The target is a protein of the ribosomal L7Ae/L30e/S12e/Gadd45 family from Eubacteriales. The site addressed here spans several helices, the loops near them and a small piece of strand, and the binder is an antibody Fv with a heavy and a light chain.

The target sequence is: MLETLQEKPLKVGMKQVQRAVENGETSEVYLAEDADDFILHRLLELCKQRNIAAIKVPTMKELGQACGIDVGAAVACVVREN

The starting antibody is: VH: EVQLVESGGGLVQPKGSLKLSCAASGFTFSDYAMNWVRQAPGKGLEWVARIFDKFFDYATYYADSVKDRFTISRDDSQSMLYLQMNNLKTEDTAMYYCVRDYDDIGGGDLGYYFLYWGQGTLVTVSA VL: DIQMTQSTSSLSASLGDRVTISCRASQDISNFLNWYQQKPDGTVKVLIYYANKLQSGVPSRFSGSGSGTDYSLTISNLEQEDIATYFCQQARSMRFTFGGGTKLEIK

Co-folded model of the target and the binder:
């Protein structure tokens, strides 16, 4: 799953993921376990409210690399295809 | 053309109060966390306070030096950031900057750095 | 809080020189380290974020390096406009802290 993440249409970052979840544009969200606890808790609540799978990744560095960016990422999501 | 314009600085006596304002334009203010950063004359930069946007329930964070004396707040309908400063001390004398985080790199919320700065408003606390 | 130390408070160098400014954190900050330039008129801008990423519009003679607790800003080919004070700042914690600053003068 994580290995093929770059092959999928992605949104990366707090604002993009929040909007994608709220707009029903994603069914799976990735969260880095070493991100700020306040951020993780708030997004986990949102995912639970919308019945979206929340997939935990050990570190922000690993999630960033999986998304093909050269910085860490706290969150990412896969955009639903129509 | 993000613009941040601070106002409300001035001269105040110790134990006095002052309220700073920051008028924001050129971006959707309600989408962003906002900060105050200060610099005492001849000294370095010191982060003062942060307020999150509505998604994070407007959560607030403060430097230890100002906790329980300063209150950060915002009015999203007017695109205004505020800093209420109470029980002021001479060590609070500083230029106060309104600052917005950078978060448009798409790479993660770890891109917290202060890209947009206002010109500052001077607060002088003297006995 | 995470303390940031810039052990050199003032530095003097010649045009064309290569200058390195050091910054040390009191604990591992995992590259969440930014560098700021404050010009003599008081204006502040970010140069480097995430230890070594160059902000858009910043000249490539600026570079960042380091990891863990030890970080550096390097300015190659010093120019007159590089007269400024340089601050490091950690963003590992949302209780952000700055180093004390390094004032760069050109002799």
């Amino acid at each position: 799953m994580l290995e093929t993440l770059q092959e999928k249409p992605l949104k990366v970052g707090m604002k993009q993921v929040q909007r994608a979840v709220e707009n029903g544009e994603t069914s799976e969200v990735y969260l880095a376990e070493d991100a700020d606890d306040f951020i993780l808790h708030r997004l986990l609540e949102l995912c639970k409210q919308r019945n979206i799978a929340a997939i935990k990744v050990p570190t922000m560095k690993e999630l960033g690399q999986a998304c093909g960016i050269d910085v860490g990422a706290a969150v990412a999501c896969v955009v639903r295809e129509n | 053309e993000v613009q941040l314009v601070e106002s409300g600085g001035g001269l105040v006596q110790p134990k006095g109060s002052l309220k700073l304002s920051c008028a924001a334009s050129g971006f959707t203010f309600s989408d962003y966390a906002m900060n105050w950063v200060r610099q005492a004359p001849g000294k370095g930069l010191e982060w003062v306070a942060r307020i999150f946007d509505k998604f994070f329930d407007y959560a607030t964070y403060y430097a230890d030096s100002v906790k329980d004396r300063f209150t950060i707040s915002r009015d999203d309908s007017q695109s205004m950031l505020y800093l209420q400063m109470n029980n002021l001390k001479t060590e609070d004398t500083a230029m106060y900057y309104c600052v917005r985080d950078y978060d448009d790199i798409g790479g993660g919320d770890l891109g917290y750095y202060f890209l947009y700065w206002g010109q500052g408003t001077l607060v002088t606390v003297s006995a | 809080d995470i303390q940031m130390t810039q052990s050199t408070s003032s530095l003097s160098a010649s045009l064309g020189d290569r200058v390195t400014i050091s910054c040390r954190a009191s604990q591992d900050i995992s590259n969440f380290l930014n560098w700021y330039q404050q010009k003599p008129d008081g204006t502040v801008k970010v140069l480097i974020y995430y230890a070594n990423k160059l902000q858009s519009g910043v000249p490539s003679r600026f570079s960042g390096s380091g990891s863990g607790t030890d970080y550096s800003l390097t300015i190659s080919n010093l120019e007159q406009e590089d007269i400024a004070t340089y601050f490091c700042q950690q963003a590992r914690s949302m209780r952000f802290t700055f180093g004390g600053g390094t004032k760069l003068e050109i002799k």

All structures here are computed, so read every effect on binding as a prediction rather than a measurement. Residues are numbered sequentially along each chain, not by an antibody scheme. Each mutant is built on and compared with the template, the best design so far.

What happens when heavy Phe55 goes to Tyr and heavy Asp103 to Asn? The mutant comes out far behind in the prediction. Heavy Phe55, in CDR-H2, rests against target Gln18, Arg42, Leu43 and Leu46, and its backbone hydrogen-bonds to Arg42. Heavy Asp103, in CDR-H3, only grazes target Lys15. The mutant cannot be placed reliably, so either a hydroxyl near the leucines or the lost negative charge could be responsible.

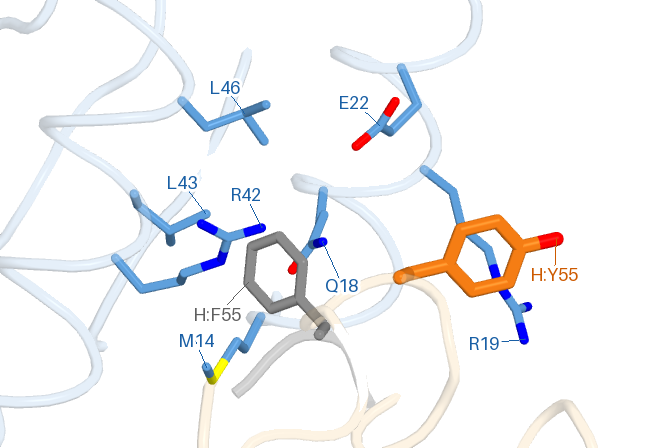
Heavy Phe55 to Tyr near target Gln18, Arg42, Leu43 and Leu46, with the old side chain in gray, the new one in orange and target residues in blue. In every panel, a dashed line is a polar contact in that particular model; a bond that most other predictions lack is treated as absent in the text.

How does heavy Phe55 to Trp fare? It falls behind the template in the prediction. No trustworthy pose shows where the indole goes, but the space that phenylalanine fills between the target's helices may not suit a larger ring.

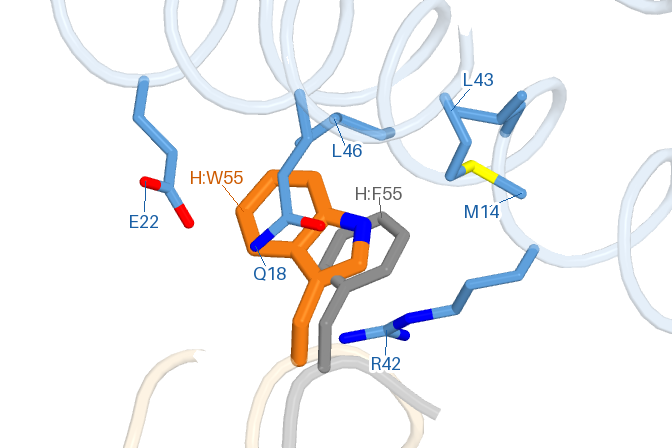
Heavy Phe55 to Trp among target Gln18, Arg42, Leu43 and Leu46.

What about heavy Tyr32 to Phe, in CDR-H1? The prediction puts it about level, and the template stays. The tyrosine only brushes target Lys15, and the phenylalanine has no lasting contact, which suggests the hydroxyl contributes little. Elsewhere, light Tyr50 gains a hydrogen bond to the backbone of target Gly72, while CDR-H3 loses packing against target Met14 and Gly72.

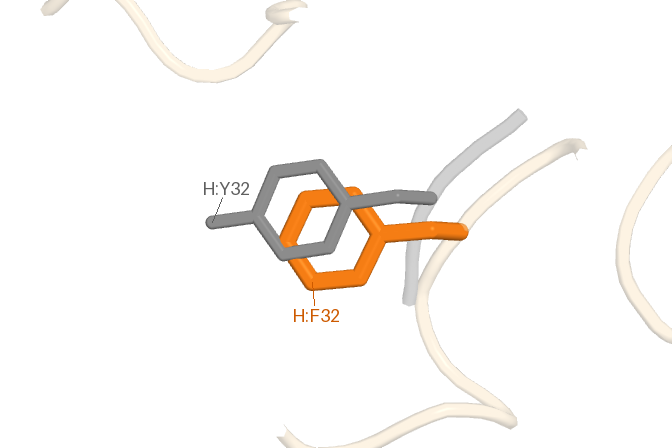
Heavy Tyr32 to Phe, with no target residue near enough to draw.

What does heavy Phe56 to Leu do? This mutant comes out behind in the prediction. The original CDR-H2 ring lies against target Met14, Phe38, Ile39 and Arg42, a largely hydrophobic patch, and with leucine the antibody has no dependable placement. Leucine is hydrophobic too, so the patch probably prefers the broad, flat surface of a ring.

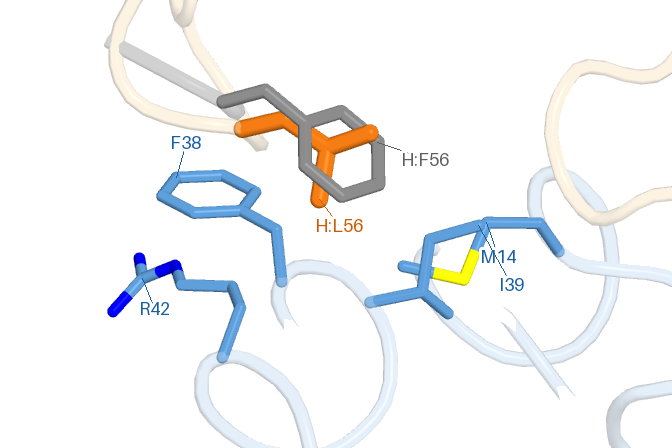
Heavy Phe56 to Leu beside target Met14, Phe38, Ile39 and Arg42.

And heavy Phe55 to Leu together with heavy Gly106 to Pro? The pair is predicted to run about even and is not kept. Leucine holds the backbone hydrogen bond to target Arg42 but now packs against target Gln18 and Arg19, leaving Leu43 and Leu46. In CDR-H3, the glycine skims target Ile69 and the proline makes no steady contact.

The neighbors adjust: heavy Phe56 trades target Ile39 for Lys15 and Gln18, and heavy Asp57 gains a salt bridge to target Arg42. These gains may offset the missing ring.

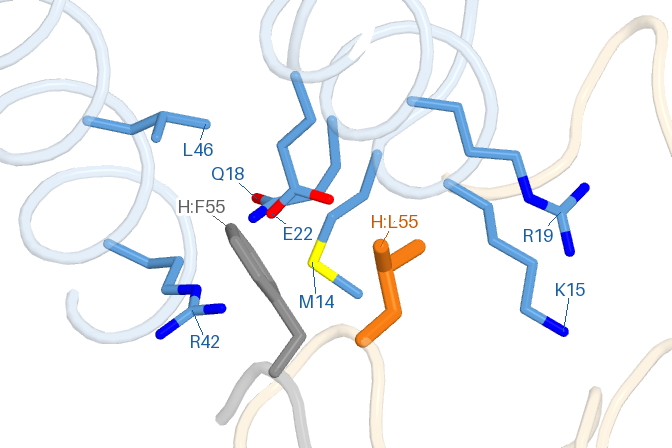
Heavy Phe55 to Leu near target Gln18, Arg19, Arg42 and Leu46.

Where do heavy Tyr32 to Asn and heavy Phe56 to Gln leave the design? They put it far behind in the prediction, with no convincing pose. Heavy Tyr32 hardly reaches target Lys15, whereas heavy Phe56 covers the hydrophobic patch. A polar amide on that patch is the likelier problem, though the two mutations are not separated here.

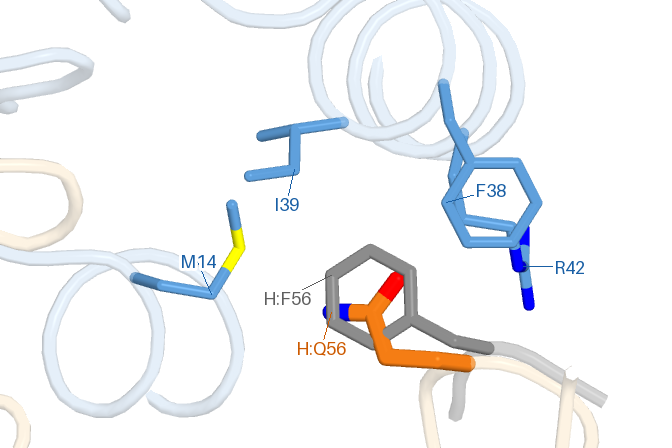
Heavy Phe56 to Gln, laid onto the template's pose, by target Met14, Phe38, Ile39 and Arg42.

What follows from heavy Asp31 to Asn with heavy Gly107 to Asp? The predicted result is behind the template. Heavy Asp31, in CDR-H1, forms a salt bridge with target Arg19, and its backbone hydrogen-bonds to target Lys15. Heavy Gly107 lightly touches target Val12, Ile69 and Ala73. The new contacts are uncertain, and the cause could be the neutralized aspartate, a charged side chain added to CDR-H3, or both.

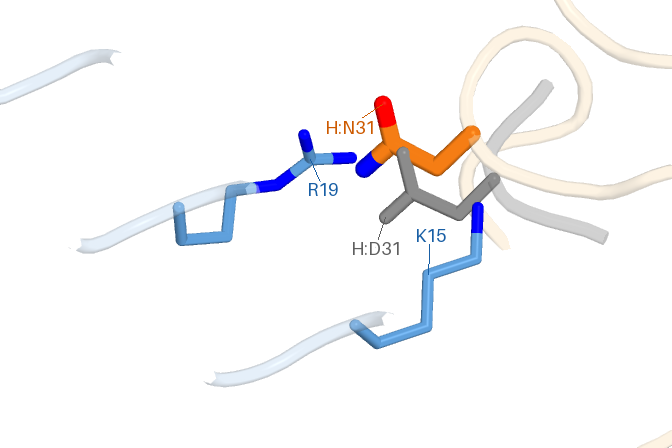
Heavy Asp31 to Asn near target Lys15 and Arg19.

How about heavy Asp31 to Ile alone? It lands far behind in the prediction and yields no reliable complex. Isoleucine cannot replace the salt bridge to target Arg19, and a branched hydrocarbon is probably a poor neighbor for this positively charged part of the helix.

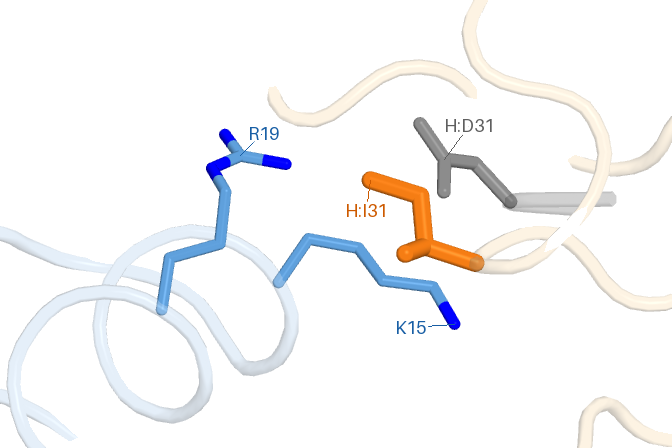
Heavy Asp31 to Ile beside target Lys15 and Arg19.

What is the effect of heavy Gly108 to Tyr, in CDR-H3? The mutant comes out roughly level in the prediction and is set aside. Glycine skirts target Val12, Gly13, Gly72 and Ala73, and the much larger tyrosine finds no consistent partner.

Around it, heavy Ile105 and light Tyr50 gain hydrogen bonds to target Gln16 and Gly72, respectively, and light Met94 reaches target Ile39. CDR-H3 loses packing against target Met14 and Gly72, so the changes may cancel.

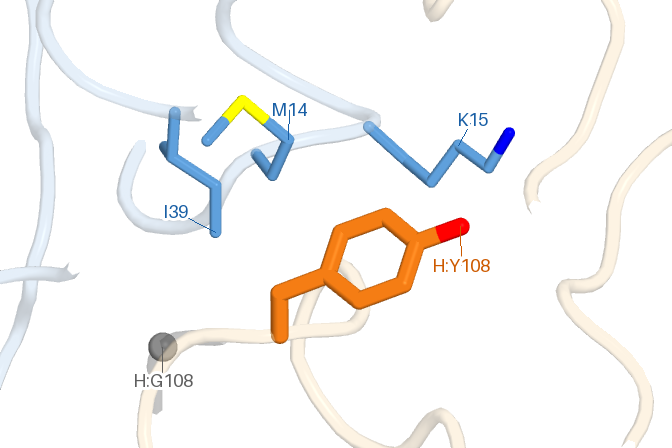
Heavy Gly108 to Tyr near target Met14, Lys15 and Ile39, with the old binder laid onto the new pose.

How does the design respond to heavy Phe52 to His? It drops far behind in the prediction. This CDR-H2 phenylalanine leans on target Phe38, while the histidine mutant has no well-defined placement. A smaller, more polar ring presumably makes a poorer partner for that aromatic surface.

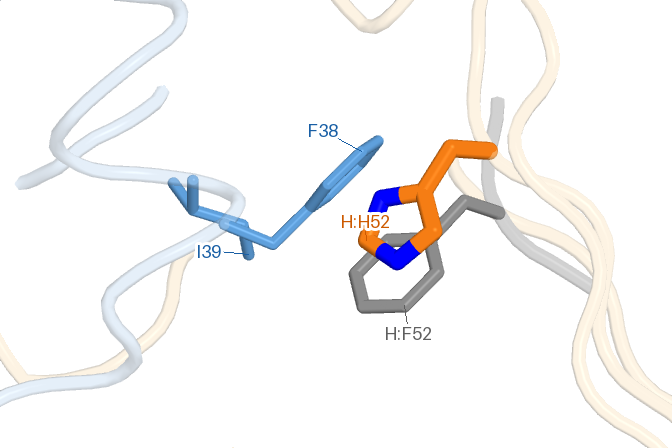
Heavy Phe52 to His next to target Phe38 and Ile39.

What about heavy Gly106 to Ser? The prediction places it behind, without a dependable pose. The glycine only grazes target Ile69, and proline was tolerated here alongside another mutation, so the contacts do not explain the result.

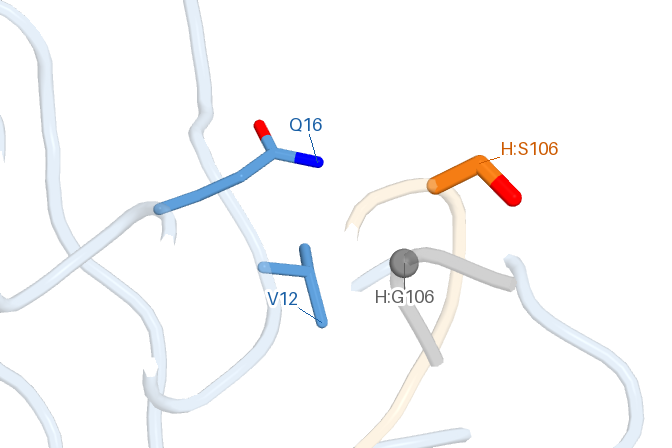
Heavy Gly106 to Ser near target Val12 and Gln16.

Where does heavy Asp31 to Gln land? Behind the template, in the prediction. Its contacts are unresolved, but a neutral amide cannot keep the salt bridge to target Arg19. Together with the asparagine and isoleucine mutants, this suggests that the negative charge itself matters.

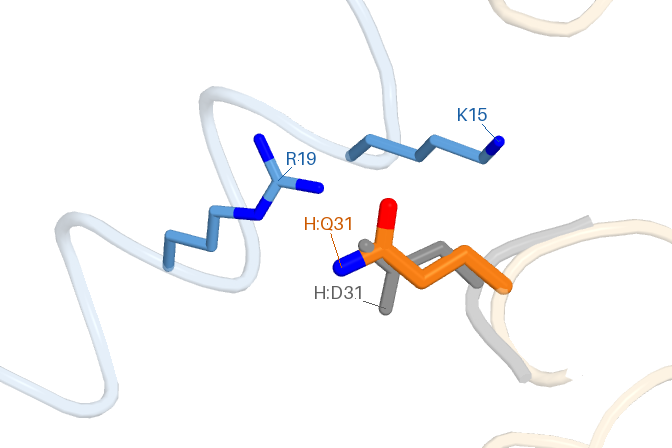
Heavy Asp31 to Gln beside target Lys15 and Arg19.

What happens with light Phe32 to Leu, in CDR-L1? It comes out ahead in the prediction and becomes the template. Phenylalanine sits against target Met60, which leucine hardly reaches. Meanwhile, light Tyr50 gains a hydrogen bond to the backbone of target Gly72, and heavy Leu110 loses its packing there. The smaller side chain may let the light chain settle differently, though its own contacts do not explain the gain.

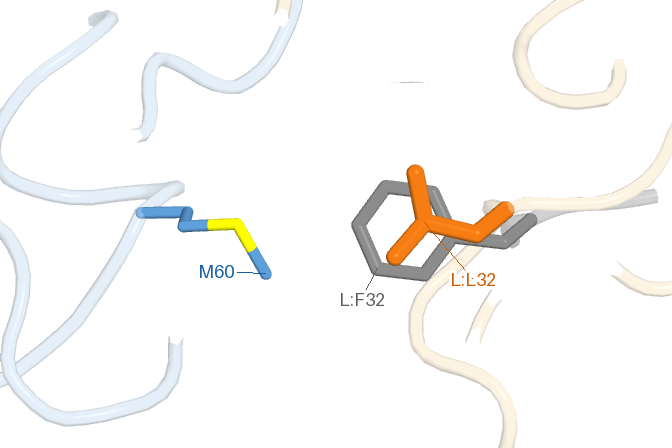
Light Phe32 to Leu next to target Met60.

How do heavy Asp31 to Asn and heavy Asp53 to Ser fare together? They trail far behind the new template in the prediction, and no credible pose emerges. The aspartates form salt bridges with target Arg19 and Lys15, respectively. Neither replacement is charged, which probably leaves these basic residues without their partners.

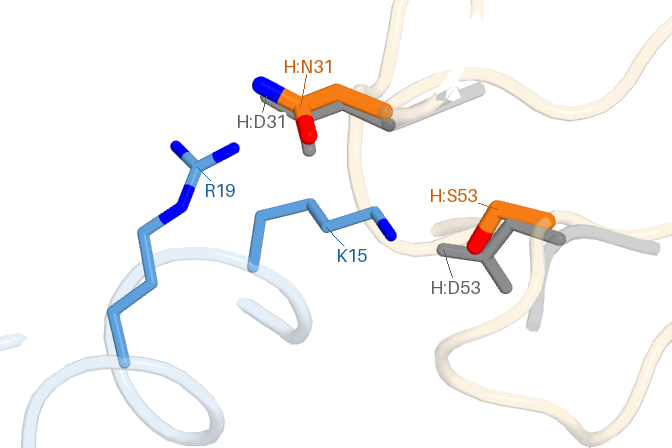
Heavy Asp31 to Asn and heavy Asp53 to Ser, laid onto the template's pose, near target Lys15 and Arg19.

What does light Met94 to His do, in CDR-L3? The prediction is about a tie, so methionine stays. Both side chains lie against target Asp36. Histidine adds a hydrogen bond to it, and heavy Phe55 picks up target Met14. The new bond may only repay the cost of taking polar groups out of water.

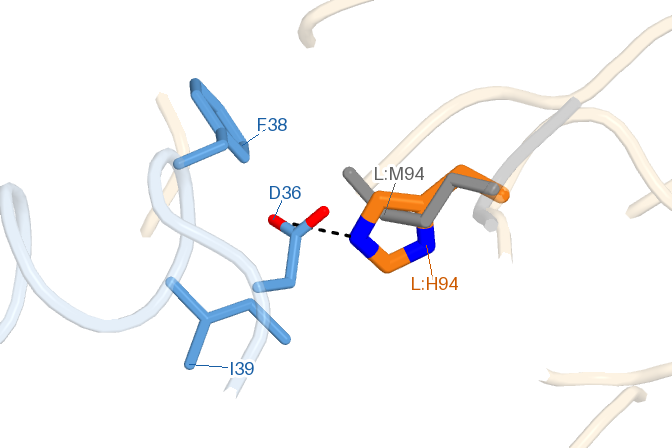
Light Met94 to His by target Asp36, Phe38 and Ile39.

And heavy Asp109 to Gln, in CDR-H3? This mutant moves ahead in the prediction and is carried forward. Although the aspartate contacts target Met14 in the starting design, in the current template it only brushes target Gly13 and Gly72. Glutamine packs against target Val71, where a longer, uncharged side chain is plausibly a better match.

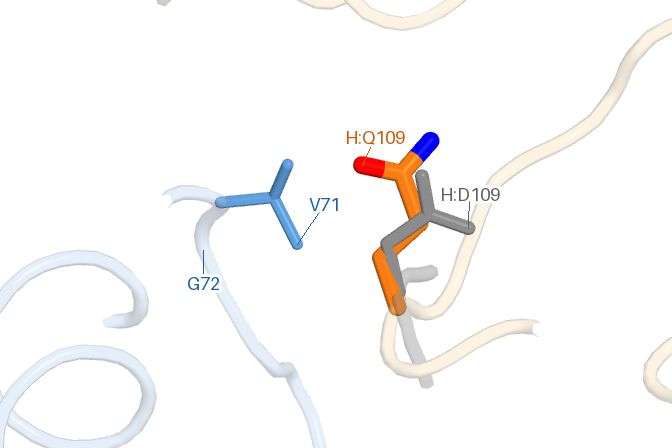
Heavy Asp109 to Gln near target Val71 and Gly72.

What comes of heavy Leu110 to Thr with light Tyr50 to Asp? The pair comes out ahead in the prediction and becomes the template. In CDR-H3, leucine makes only glancing contact with target Met14, Ile39 and Ala74, whereas threonine settles against target Val12. In CDR-L2, aspartate keeps the tyrosine's contact with target Val71 but gives up the packing and hydrogen bond at Gly72.

The antibody also shifts on the target. Heavy Tyr61, a framework residue, now touches and hydrogen-bonds to target Asp36, and light Asp28 forms a salt bridge with target Lys61. Packing is lost between heavy Phe52 and target Phe38, heavy Phe56 and target Met14, and light Lys53 and target Asp70. The benefit may lie in this new seating, and neither mutation can be credited alone.

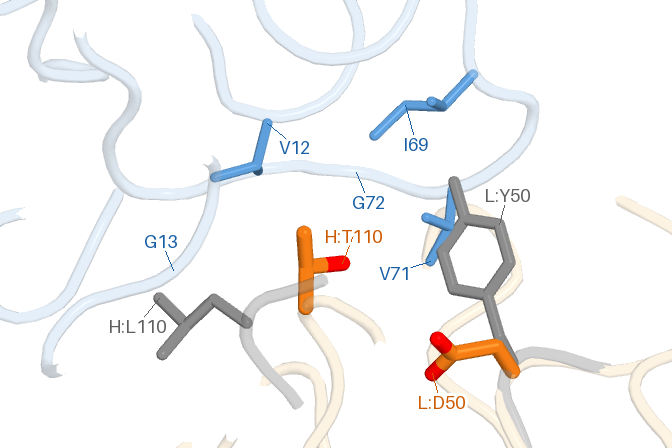
Heavy Leu110 to Thr and light Tyr50 to Asp near target Val12, Val71 and Gly72, with the old binder laid onto the new pose.

The best design overall carries light Phe32 to Leu, heavy Asp109 to Gln, heavy Leu110 to Thr and light Tyr50 to Asp. It comes out far ahead of the start in the prediction, with moderate confidence in its modeled interface.

Its sequence is: VH: EVQLVESGGGLVQPKGSLKLSCAASGFTFSDYAMNWVRQAPGKGLEWVARIFDKFFDYATYYADSVKDRFTISRDDSQSMLYLQMNNLKTEDTAMYYCVRDYDDIGGGQTGYYFLYWGQGTLVTVSA VL: DIQMTQSTSSLSASLGDRVTISCRASQDISNLLNWYQQKPDGTVKVLIYDANKLQSGVPSRFSGSGSGTDYSLTISNLEQEDIATYFCQQARSMRFTFGGGTKLEIK

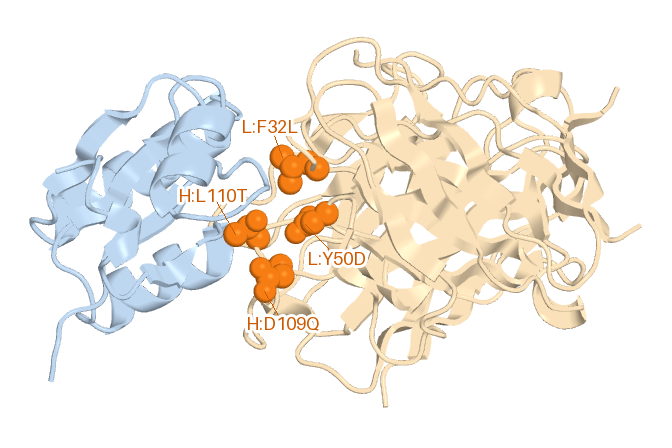
The final complex, with the target in pale blue, the binder in pale orange and the mutated side chains as orange spheres.

For this target, the predictions favor acids at heavy 31 and 53, facing target Arg19 and Lys15. They also favor phenylalanines at heavy 52, 55 and 56, covering the helical surface around target Phe38, Ile39, Arg42, Leu43 and Leu46. Mutants that neutralize those acids, replace the rings at heavy 52 or 56, or enlarge heavy 55 all fall behind. Leucine at heavy 55 is tolerated in the one pairing tried, and no replacement of the glycines at heavy 106 to 108 brings a predicted gain.

The room for improvement appears around target Val12 and the loop from Asp70 to Gly72. There the predictions favor leucine at light 32, which ends up against target Val71 and Gly72, neutral glutamine at heavy 109, and the smaller, polar pair of threonine at heavy 110 and aspartate at light 50, all with the acidic and aromatic anchors left in place.